# Fitting a minibinder to a pterin dehydratase

How can a small protein cover a patch of aromatic and aliphatic side chains while accommodating the charges and backbone polar groups around it? Burying nonpolar surface generally favors association, but a polar group that loses its water needs a new partner. That is the problem posed by this site on a bacterial putative pterin-4-alpha-carbinolamine dehydratase, where a helical surface lies beside a strand and its neighboring loops.

Target sequence: MKPTKLNLQEIDLRMLELNTATDQSWQLQGDKLTATYKFSDFPQAFAFMTAVAIHAEKINHHPDWSNAYNKVSFSLSTHEIGGISNLDFVLAEEIRKLAEVFSCN

Starting minibinder, 75 residues: SPPYAWKLRIEPRDDGIATVELEQRDADDPDAPFEPLPGMETHESSAEDAREIQEAFDRNGGDPEEAAIELARRR

Predicted complex (target, then binder):
Amino acid sequence: MKPTKLNLQEIDLRMLELNTATDQSWQLQGDKLTATYKFSDFPQAFAFMTAVAIHAEKINHHPDWSNAYNKVSFSLSTHEIGGISNLDFVLAEEIRKLAEVFSCN
Amino acid sequence: SPPYAWKLRIEPRDDGIATVELEQRDADDPDAPFEPLPGMETHESSAEDAREIQEAFDRNGGDPEEAAIELARRR
Repeated sequence: MKPTKLNLQEIDLRMLELNTATDQSWQLQGDKLTATYKFSDFPQAFAFMTAVAIHAEKINHHPDWSNAYNKVSFSLSTHEIGGISNLDFVLAEEIRKLAEVFSCN
Repeated sequence: SPPYAWKLRIEPRDDGIATVELEQRDADDPDAPFEPLPGMETHESSAEDAREIQEAFDRNGGDPEEAAIELARRR
């Protein structure tokens, strides 16, 4: 999939769709989408990161991210277009869905 | 992108900590070394947590997606 740079109006609309009533984790910070997710323990955080990594490889679009024990932080952008693209939102939406799977009963 | 083969690497230390790392290689190149995933670096965990992860991988034949699903069911 080819990345398409989004303008501010498109980003604002996609941000409203990305953040749901039960998960308001995503912010726009400069030209990056950011979020931090917390899990019950390290095995849950690692399982979540494994699932995200597999999806990122499938779409060939990888997050900048970090982990500290049960926390996983993301900073998404698309370097080759110098901003936020449709692929950043595709990845963020999947991250949100996976976080529900790994953090809820 | 090429399909990947995956490998879990766990290395125990003397202090009750273990390092945990998910690695990949091109599935079509069995002579290539396994390398860490971009951006997913070595993690430190208790030996107990690392064993839990290793057991989930072992029960699922080293399949990381199936192992992740199993770990999620323990929430």

Every structure and outcome here is a computed prediction, and none has been measured. Each trial mutates the current lead, meaning the best design so far, and is compared with it.

## 1. D49V

The predicted effect of D49V is strongly unfavorable for binding. Asp49, in the binder's first helix, rests against target Pro43, and with valine the binder can no longer be placed reliably on the target. Valine's branched side chain may suit the helix poorly, but the original contact alone does not explain so large a loss.

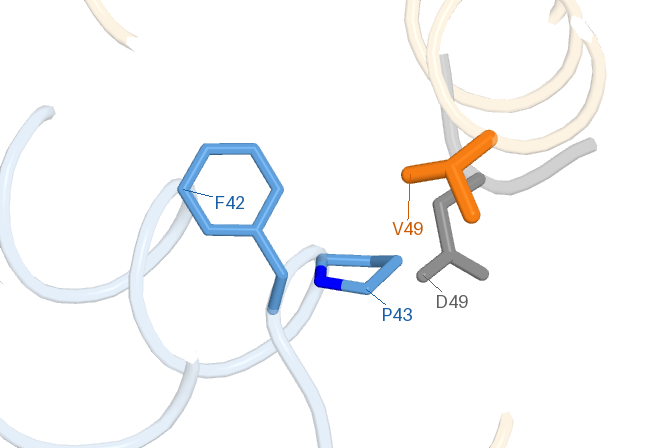
D49V beside target Phe42 and Pro43, with the old side chain in gray, the new one in orange and target residues in blue. Only one of the repeated predictions is pictured each time, with dashes for its possible hydrogen bonds; the text goes by what most predictions agree on, which may be fewer bonds.

## 2. Q24Y and M40W

Together, Q24Y and M40W leave predicted affinity about where it is. In the binder's second strand, Gln24 only grazes target Glu57, whereas tyrosine lies against it. Binder loop residue Met40 contacts target Met49 and Trp65, and tryptophan extends that reach to Phe46, Thr50 and Ala53. More contact need not mean a better design, and neither mutation is kept.

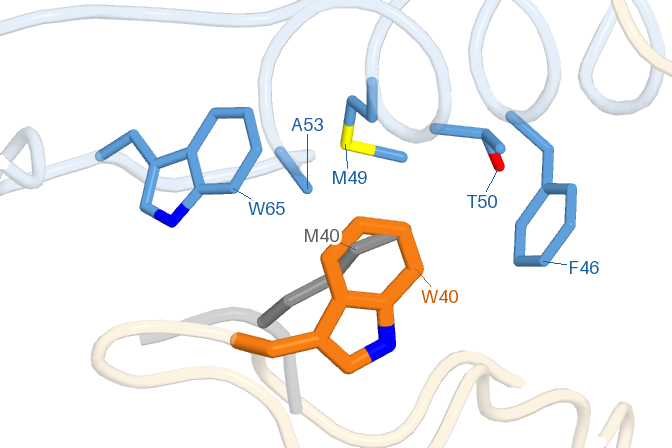
M40W among target Phe46, Met49, Thr50, Ala53 and Trp65.

## 3. E41P

Against this target, E41P is modelled as a probable wash. Binder loop residue Glu41 has no consistent partner across the interface, while proline settles against target Trp65. Proline rings often pair well with aromatic faces, but this contact brings no clear gain, so the starting design remains the current lead.

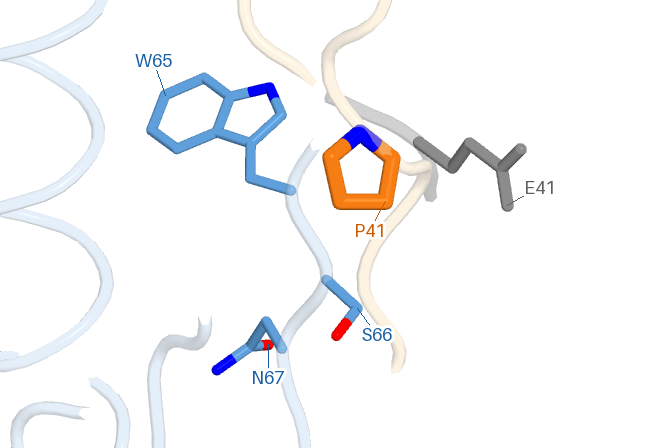
E41P beside target Trp65, Ser66 and Asn67.

## 4. E52R

The binder with E52R is expected to bind about as avidly as the current lead. Either side chain reaches from the binder's first helix to target Pro43, and arginine adds a salt bridge to target Asp41. Competition from water may leave that ion pair with little net value. Glutamate stays.

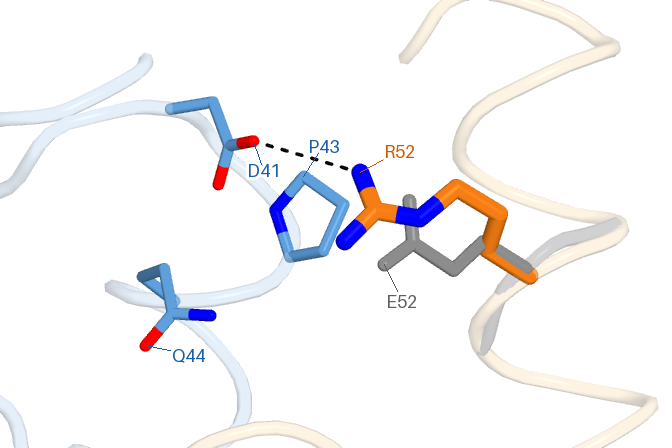
E52R near target Asp41, Pro43 and Gln44.

## 5. I53T

With I53T, predicted affinity is severely compromised. Ile53, in the binder's first helix, nestles against target Phe42, Pro43 and Phe46, and the threonine variant yields no dependable model of the complex. Threonine is smaller and carries a hydroxyl, so it plausibly underfills this nonpolar spot while introducing a group that needs a hydrogen bond.

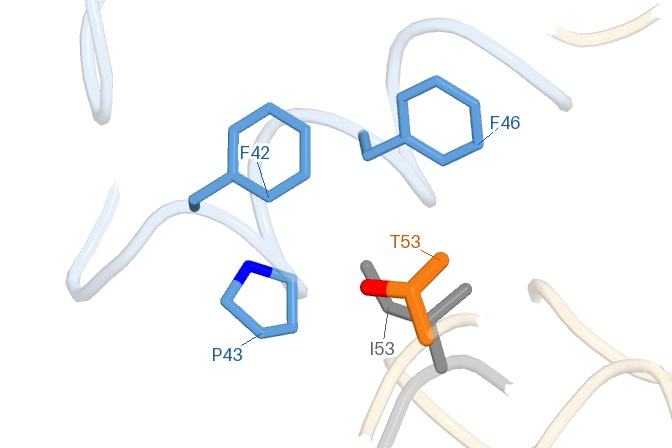
I53T with target Phe42, Pro43 and Phe46.

## 6. G39R and E41P

The computed effect of G39R with E41P is favorable for binding. In the binder's loop, position 39 keeps its backbone hydrogen bond to target Trp65, and arginine adds one to the backbone of target His62. Binder Pro41 lies against target Trp65 and Ser66, where glutamate had no lasting contact. Elsewhere, binder Ser1 gains a hydrogen bond to the backbone of target Lys58, and binder Trp6 and Arg75 reach target Glu57 and Asp41, respectively.

Because E41P alone is neutral, the gain probably depends on arginine, either by itself or helped by a loop that proline stiffens. Both mutations are carried forward in the new current lead.

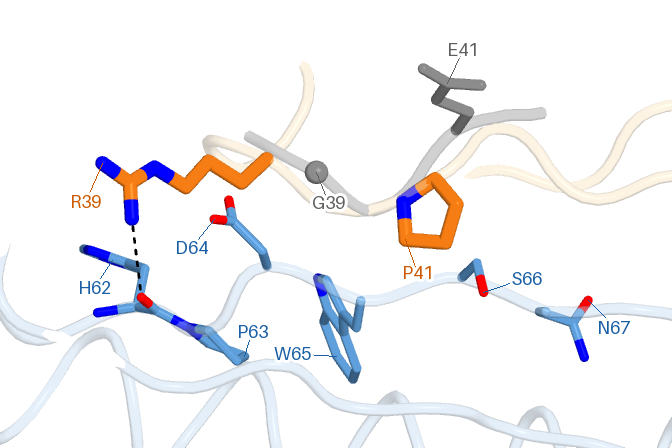
G39R and E41P along the target segment from His62 to Asn67.

## 7. R74F

R74F leaves modelled affinity essentially as it is. Arg74, in the binder's second helix, just brushes target Gln44, and phenylalanine finds no stable partner. A hydrophobic ring presumably offers little without a surface to cover, and the mutation is dropped.

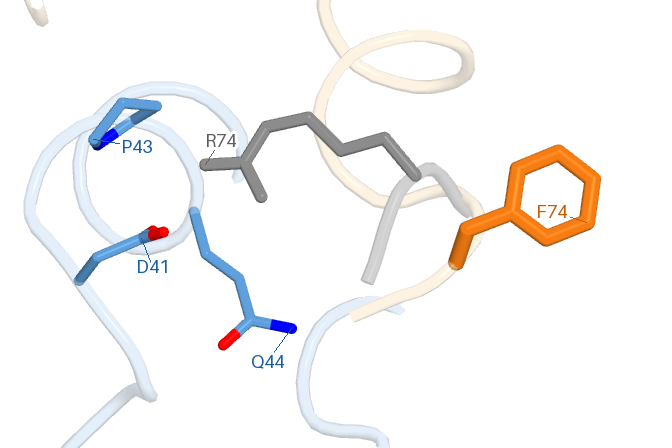
R74F near target Asp41, Pro43 and Gln44.

## 8. E65Q

The prediction for E65Q is a probable draw. Glutamate and glutamine both skim target Ile54 from the binder's second helix, suggesting that the charge here matters little. Binder Arg75 loses its contact with target Asp41 at no evident cost. The current lead stands.

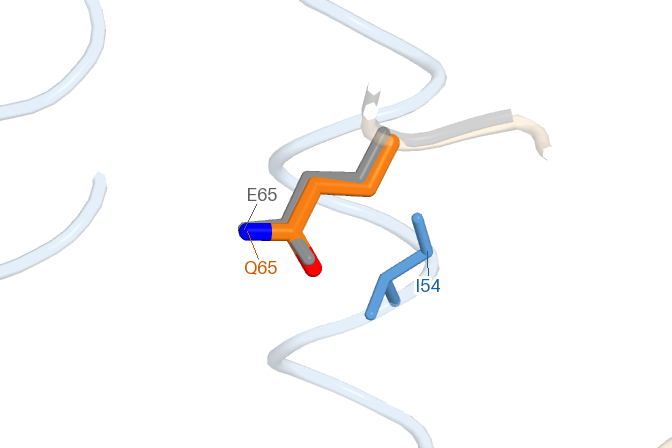
E65Q beside target Ile54.

## 9. I69N

A binder carrying I69N is predicted to hold the target about as tightly as the current lead. This position in the binder's second helix makes only glancing contact with target Phe102, before and after. Isoleucine probably buries too little surface here for a polar replacement to matter. The mutation is not kept.

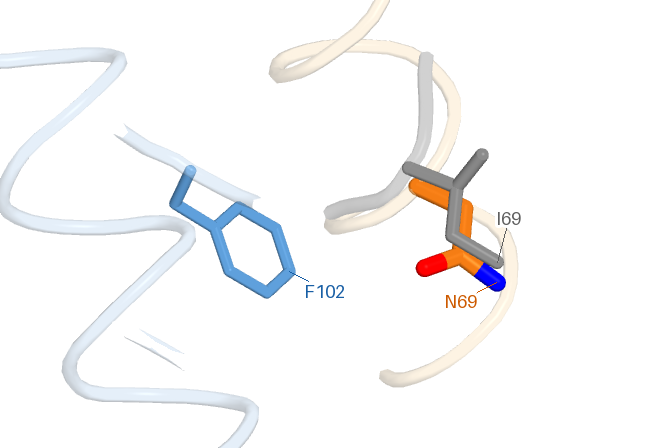
I69N beside target Phe102.

## 10. W6Y

For W6Y, computed affinity is effectively unaltered. Trp6, in the binder's first strand, spans target Ile54 and Glu57, while the smaller tyrosine retains only Ile54. Binder Ser1 loses its hydrogen bond, and binder Ala68 and Arg75 part from target Thr50 and Asp41, respectively. Meanwhile, binder Glu65 closes on target Ile54 and forms a salt bridge with target Lys58. These shifts may cancel out, and tryptophan stays.

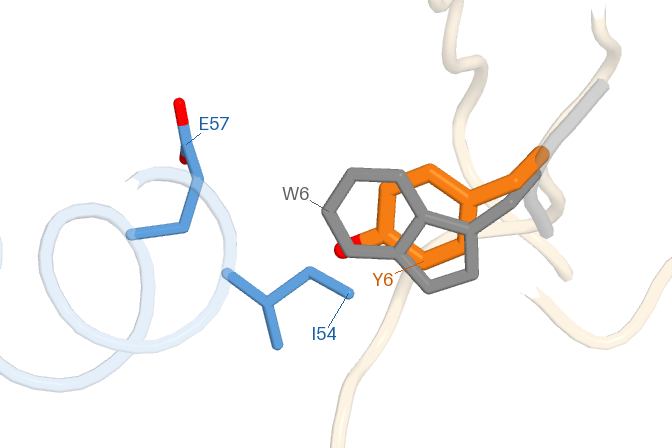
W6Y with target Ile54 and Glu57.

## 11. I53W

The modelled effect of I53W on binding is highly unfavorable. Where binder Ile53 fits against target Phe42, Pro43 and Phe46, tryptophan leaves no trustworthy bound arrangement to inspect. Since both small, polar threonine and bulky tryptophan fare badly, this position seems to require a particular size and shape as well as nonpolar character.

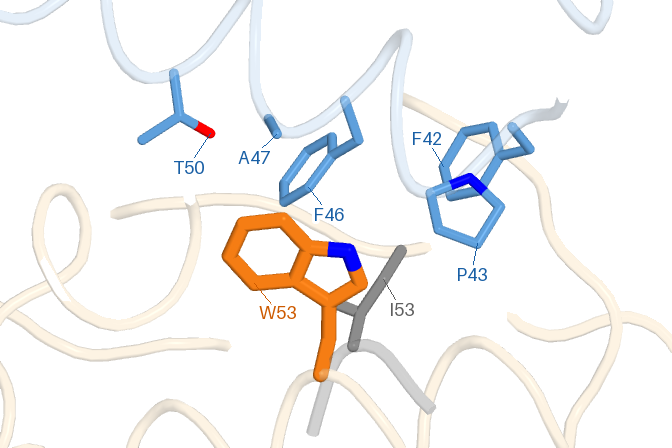
I53W among target Phe42, Pro43, Phe46, Ala47 and Thr50.

## 12. S1R

S1R weakens predicted affinity for the target. Ser1, at the binder's amino terminus, touches target Lys58 and hydrogen bonds to its backbone, whereas arginine scarcely reaches it. Binder Arg39 gains contact with target Asp64, while binder Arg75 loses target Asp41. The Ser1 bond also disappears without penalty in trial 10, so placing a long, positive side chain near lysine may be part of the cost. Serine stays.

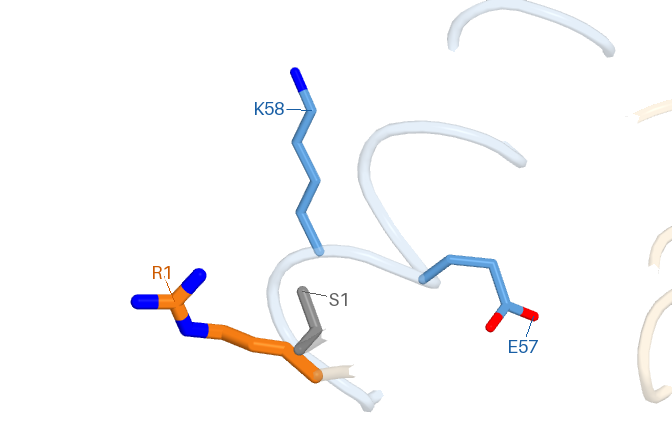
S1R near target Glu57 and Lys58.

## 13. L37E and A68S

On this target, L37E with A68S is computed to be a probable impairment. Binder loop residue Leu37 covers target Ala53, but glutamate instead brings a negative charge close to target Glu57. In the binder's second helix, serine at position 68 keeps alanine's contacts with target Ala47 and Phe102, loses Thr50 and hydrogen bonds to the Ala47 backbone.

Binder Ser1, Tyr4 and Arg39 also lose hydrogen bonds, although binder Met40 and Glu65 gain contacts. Charge repulsion is a reasonable suspect, but neither mutation is tested alone. Both are discarded.

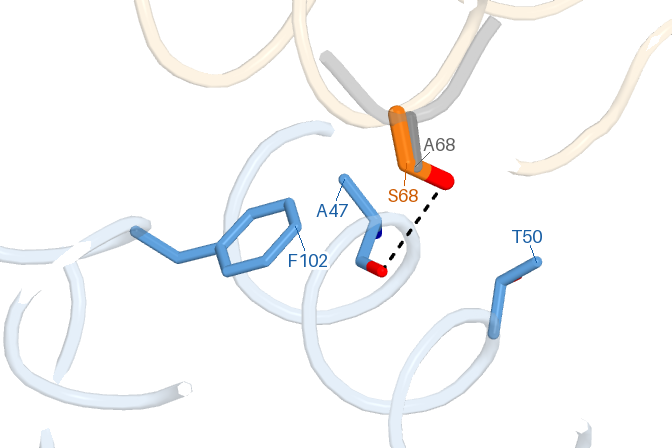
A68S with target Ala47, Thr50 and Phe102.

## 14. L22M

The L22M binder is expected to bind less avidly than the current lead. Leu22, in the binder's second strand, sits against target Thr50, while methionine meets target Phe46 instead. Binder Ser1 and Tyr4 lose their hydrogen bonds and binder Leu37 leaves target Ala53, though binder Glu65 gains contact with target Ile54. Leucine's branched shape may help seat the neighboring residues, and it is retained.

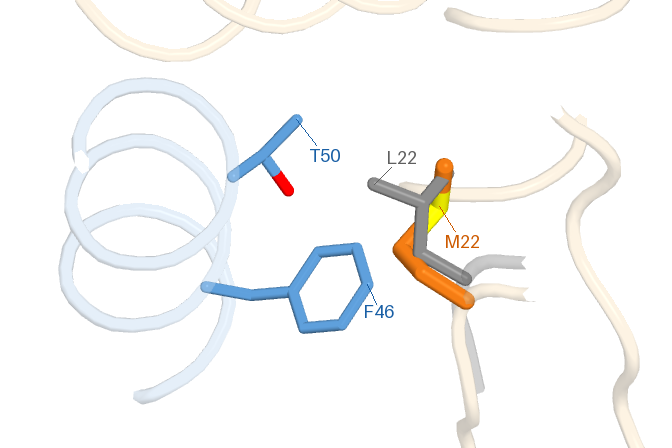
L22M beside target Phe46 and Thr50.

## 15. Y4F and P41L

With Y4F and P41L, modelled affinity is compromised. In the binder's first strand, phenylalanine still touches target Glu57 but lacks the hydroxyl that lets tyrosine hydrogen bond to it. In the binder's loop, leucine trades proline's fit against target Trp65 and Ser66 for a faint touch on Trp65. Binder Arg75 also loses target Asp41. Either mutation could be responsible, and neither is kept.

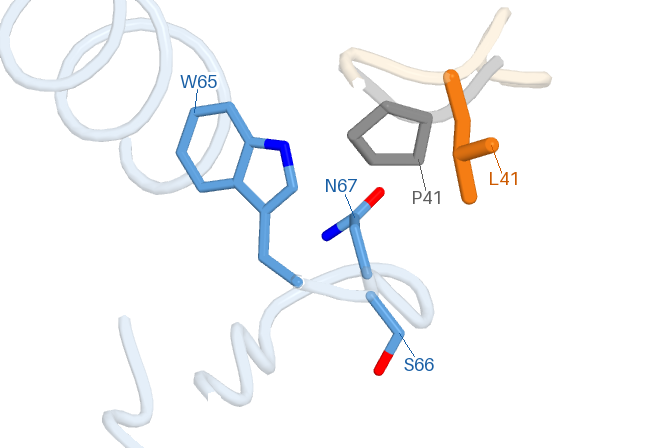
P41L beside target Trp65, Ser66 and Asn67.

## 16. R74Y

The predicted effect of R74Y is neutral for binding. Like phenylalanine earlier, tyrosine gives up the marginal contact between binder Arg74 and target Gln44 without finding another. The binder also tolerates losing its Ser1 hydrogen bond and the contact of its Arg75 with target Asp41. This helix position appears peripheral, and arginine stays.

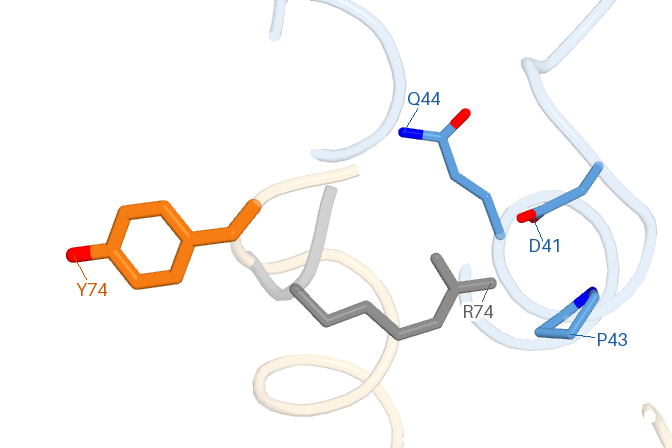
R74Y near target Asp41, Pro43 and Gln44.

## 17. H43S

H43S improves computed affinity for the target. His43, in the binder's third strand, contacts target Phe42, Phe46, Met49 and Asn67, and hydrogen bonds to Asn67. Serine keeps just that bond and the Phe42 contact, so the contacts alone do not explain the gain. Perhaps the smaller residue relieves crowding or avoids burying a polar ring against nonpolar side chains. This variant becomes the current lead.

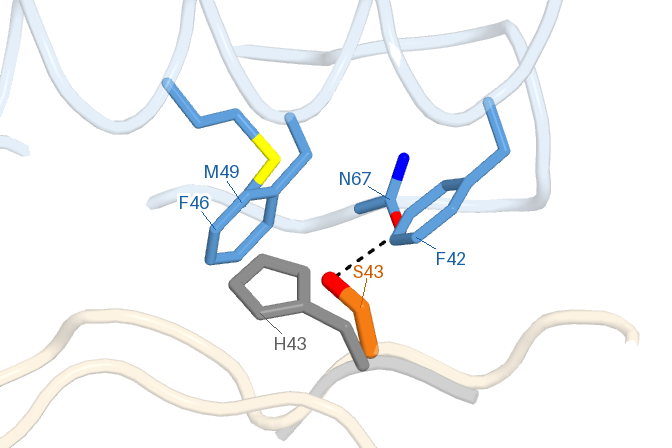
H43S among target Phe42, Phe46, Met49 and Asn67.

## 18. E52L

E52L comes out of the prediction as a probable wash. Glu52, in the binder's first helix, leans on target Pro43, whereas leucine makes no persistent contact. With arginine also neutral here, neither the charge nor this contact seems essential. The current lead is unchanged.

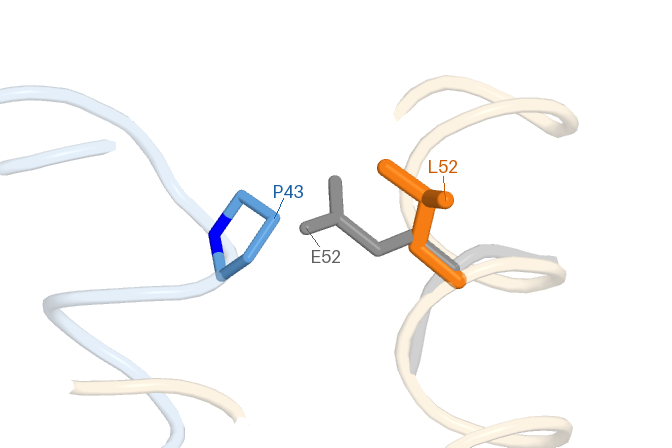
E52L beside target Pro43.

## 19. P38V

With P38V, the binder is predicted to bind less tightly than the current lead. Binder loop residue Pro38 lightly brushes target Glu57 and His62, and valine engages neither steadily. Binder Gln24 gains a hydrogen bond to target Glu57, but binder Met40 loses target Ala53. Proline may matter mainly by restraining the loop and positioning its neighbors, and it stays.

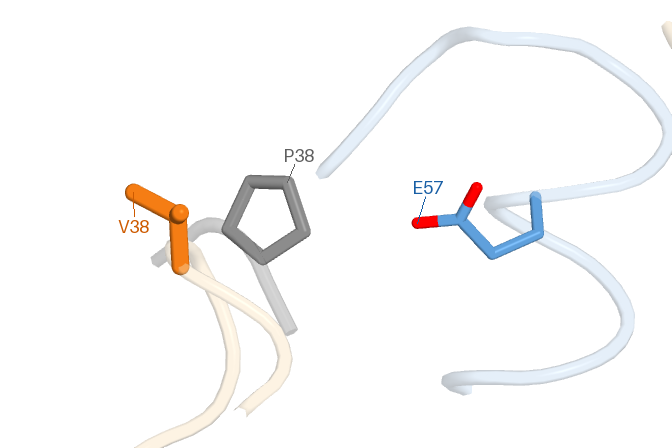
P38V near target Glu57.

## The resulting design

The best design overall comes from trial 17 and carries G39R, E41P and H43S. It is predicted to bind far better than the starting design, and its interface is modelled with confidence.

Final sequence: SPPYAWKLRIEPRDDGIATVELEQRDADDPDAPFEPLPRMPTSESSAEDAREIQEAFDRNGGDPEEAAIELARRR

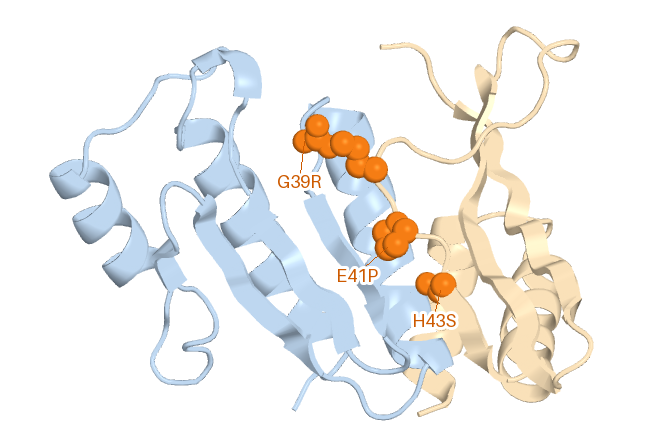
The whole final complex, with the target in pale blue, the binder in pale orange and the side chains changed by G39R, E41P and H43S as orange spheres.

## What this target wants from a binder

The predictions favor a closely fitted nonpolar center. Binder Leu8, Val20, Ile53 and Phe57 gather around target Phe46, with Ile53 supplying a medium-sized aliphatic side chain that also meets target Phe42 and Pro43. Binder Trp6 and Pro64 cover target Ile54, while the binder's small Ala68 and Ala72 lie against target Phe102.

Along the target's strand and adjoining loop, they favor well-placed hydrogen bonds and compact packing. In the final model, binder Arg39 hydrogen bonds to target His62 and Trp65 and forms a salt bridge with target Asp64. Binder Met40 and Pro41 cover target Met49 and Trp65, and a small polar serine at binder position 43 suffices to engage target Asn67.

The predictions also favor keeping binder Asp49, along with Ser1, Leu22 and Pro38, even though those three are not among the final model's main contacts. They argue against threonine or tryptophan at binder position 53. Less certainly, because the mutations came in pairs, they discourage placing an acid near target Glu57 or replacing binder Tyr4, Pro41 or Ala68. The substitutions tried at binder positions 52, 65, 69 and 74 change little, and across the site, fit appears to matter more than added bulk.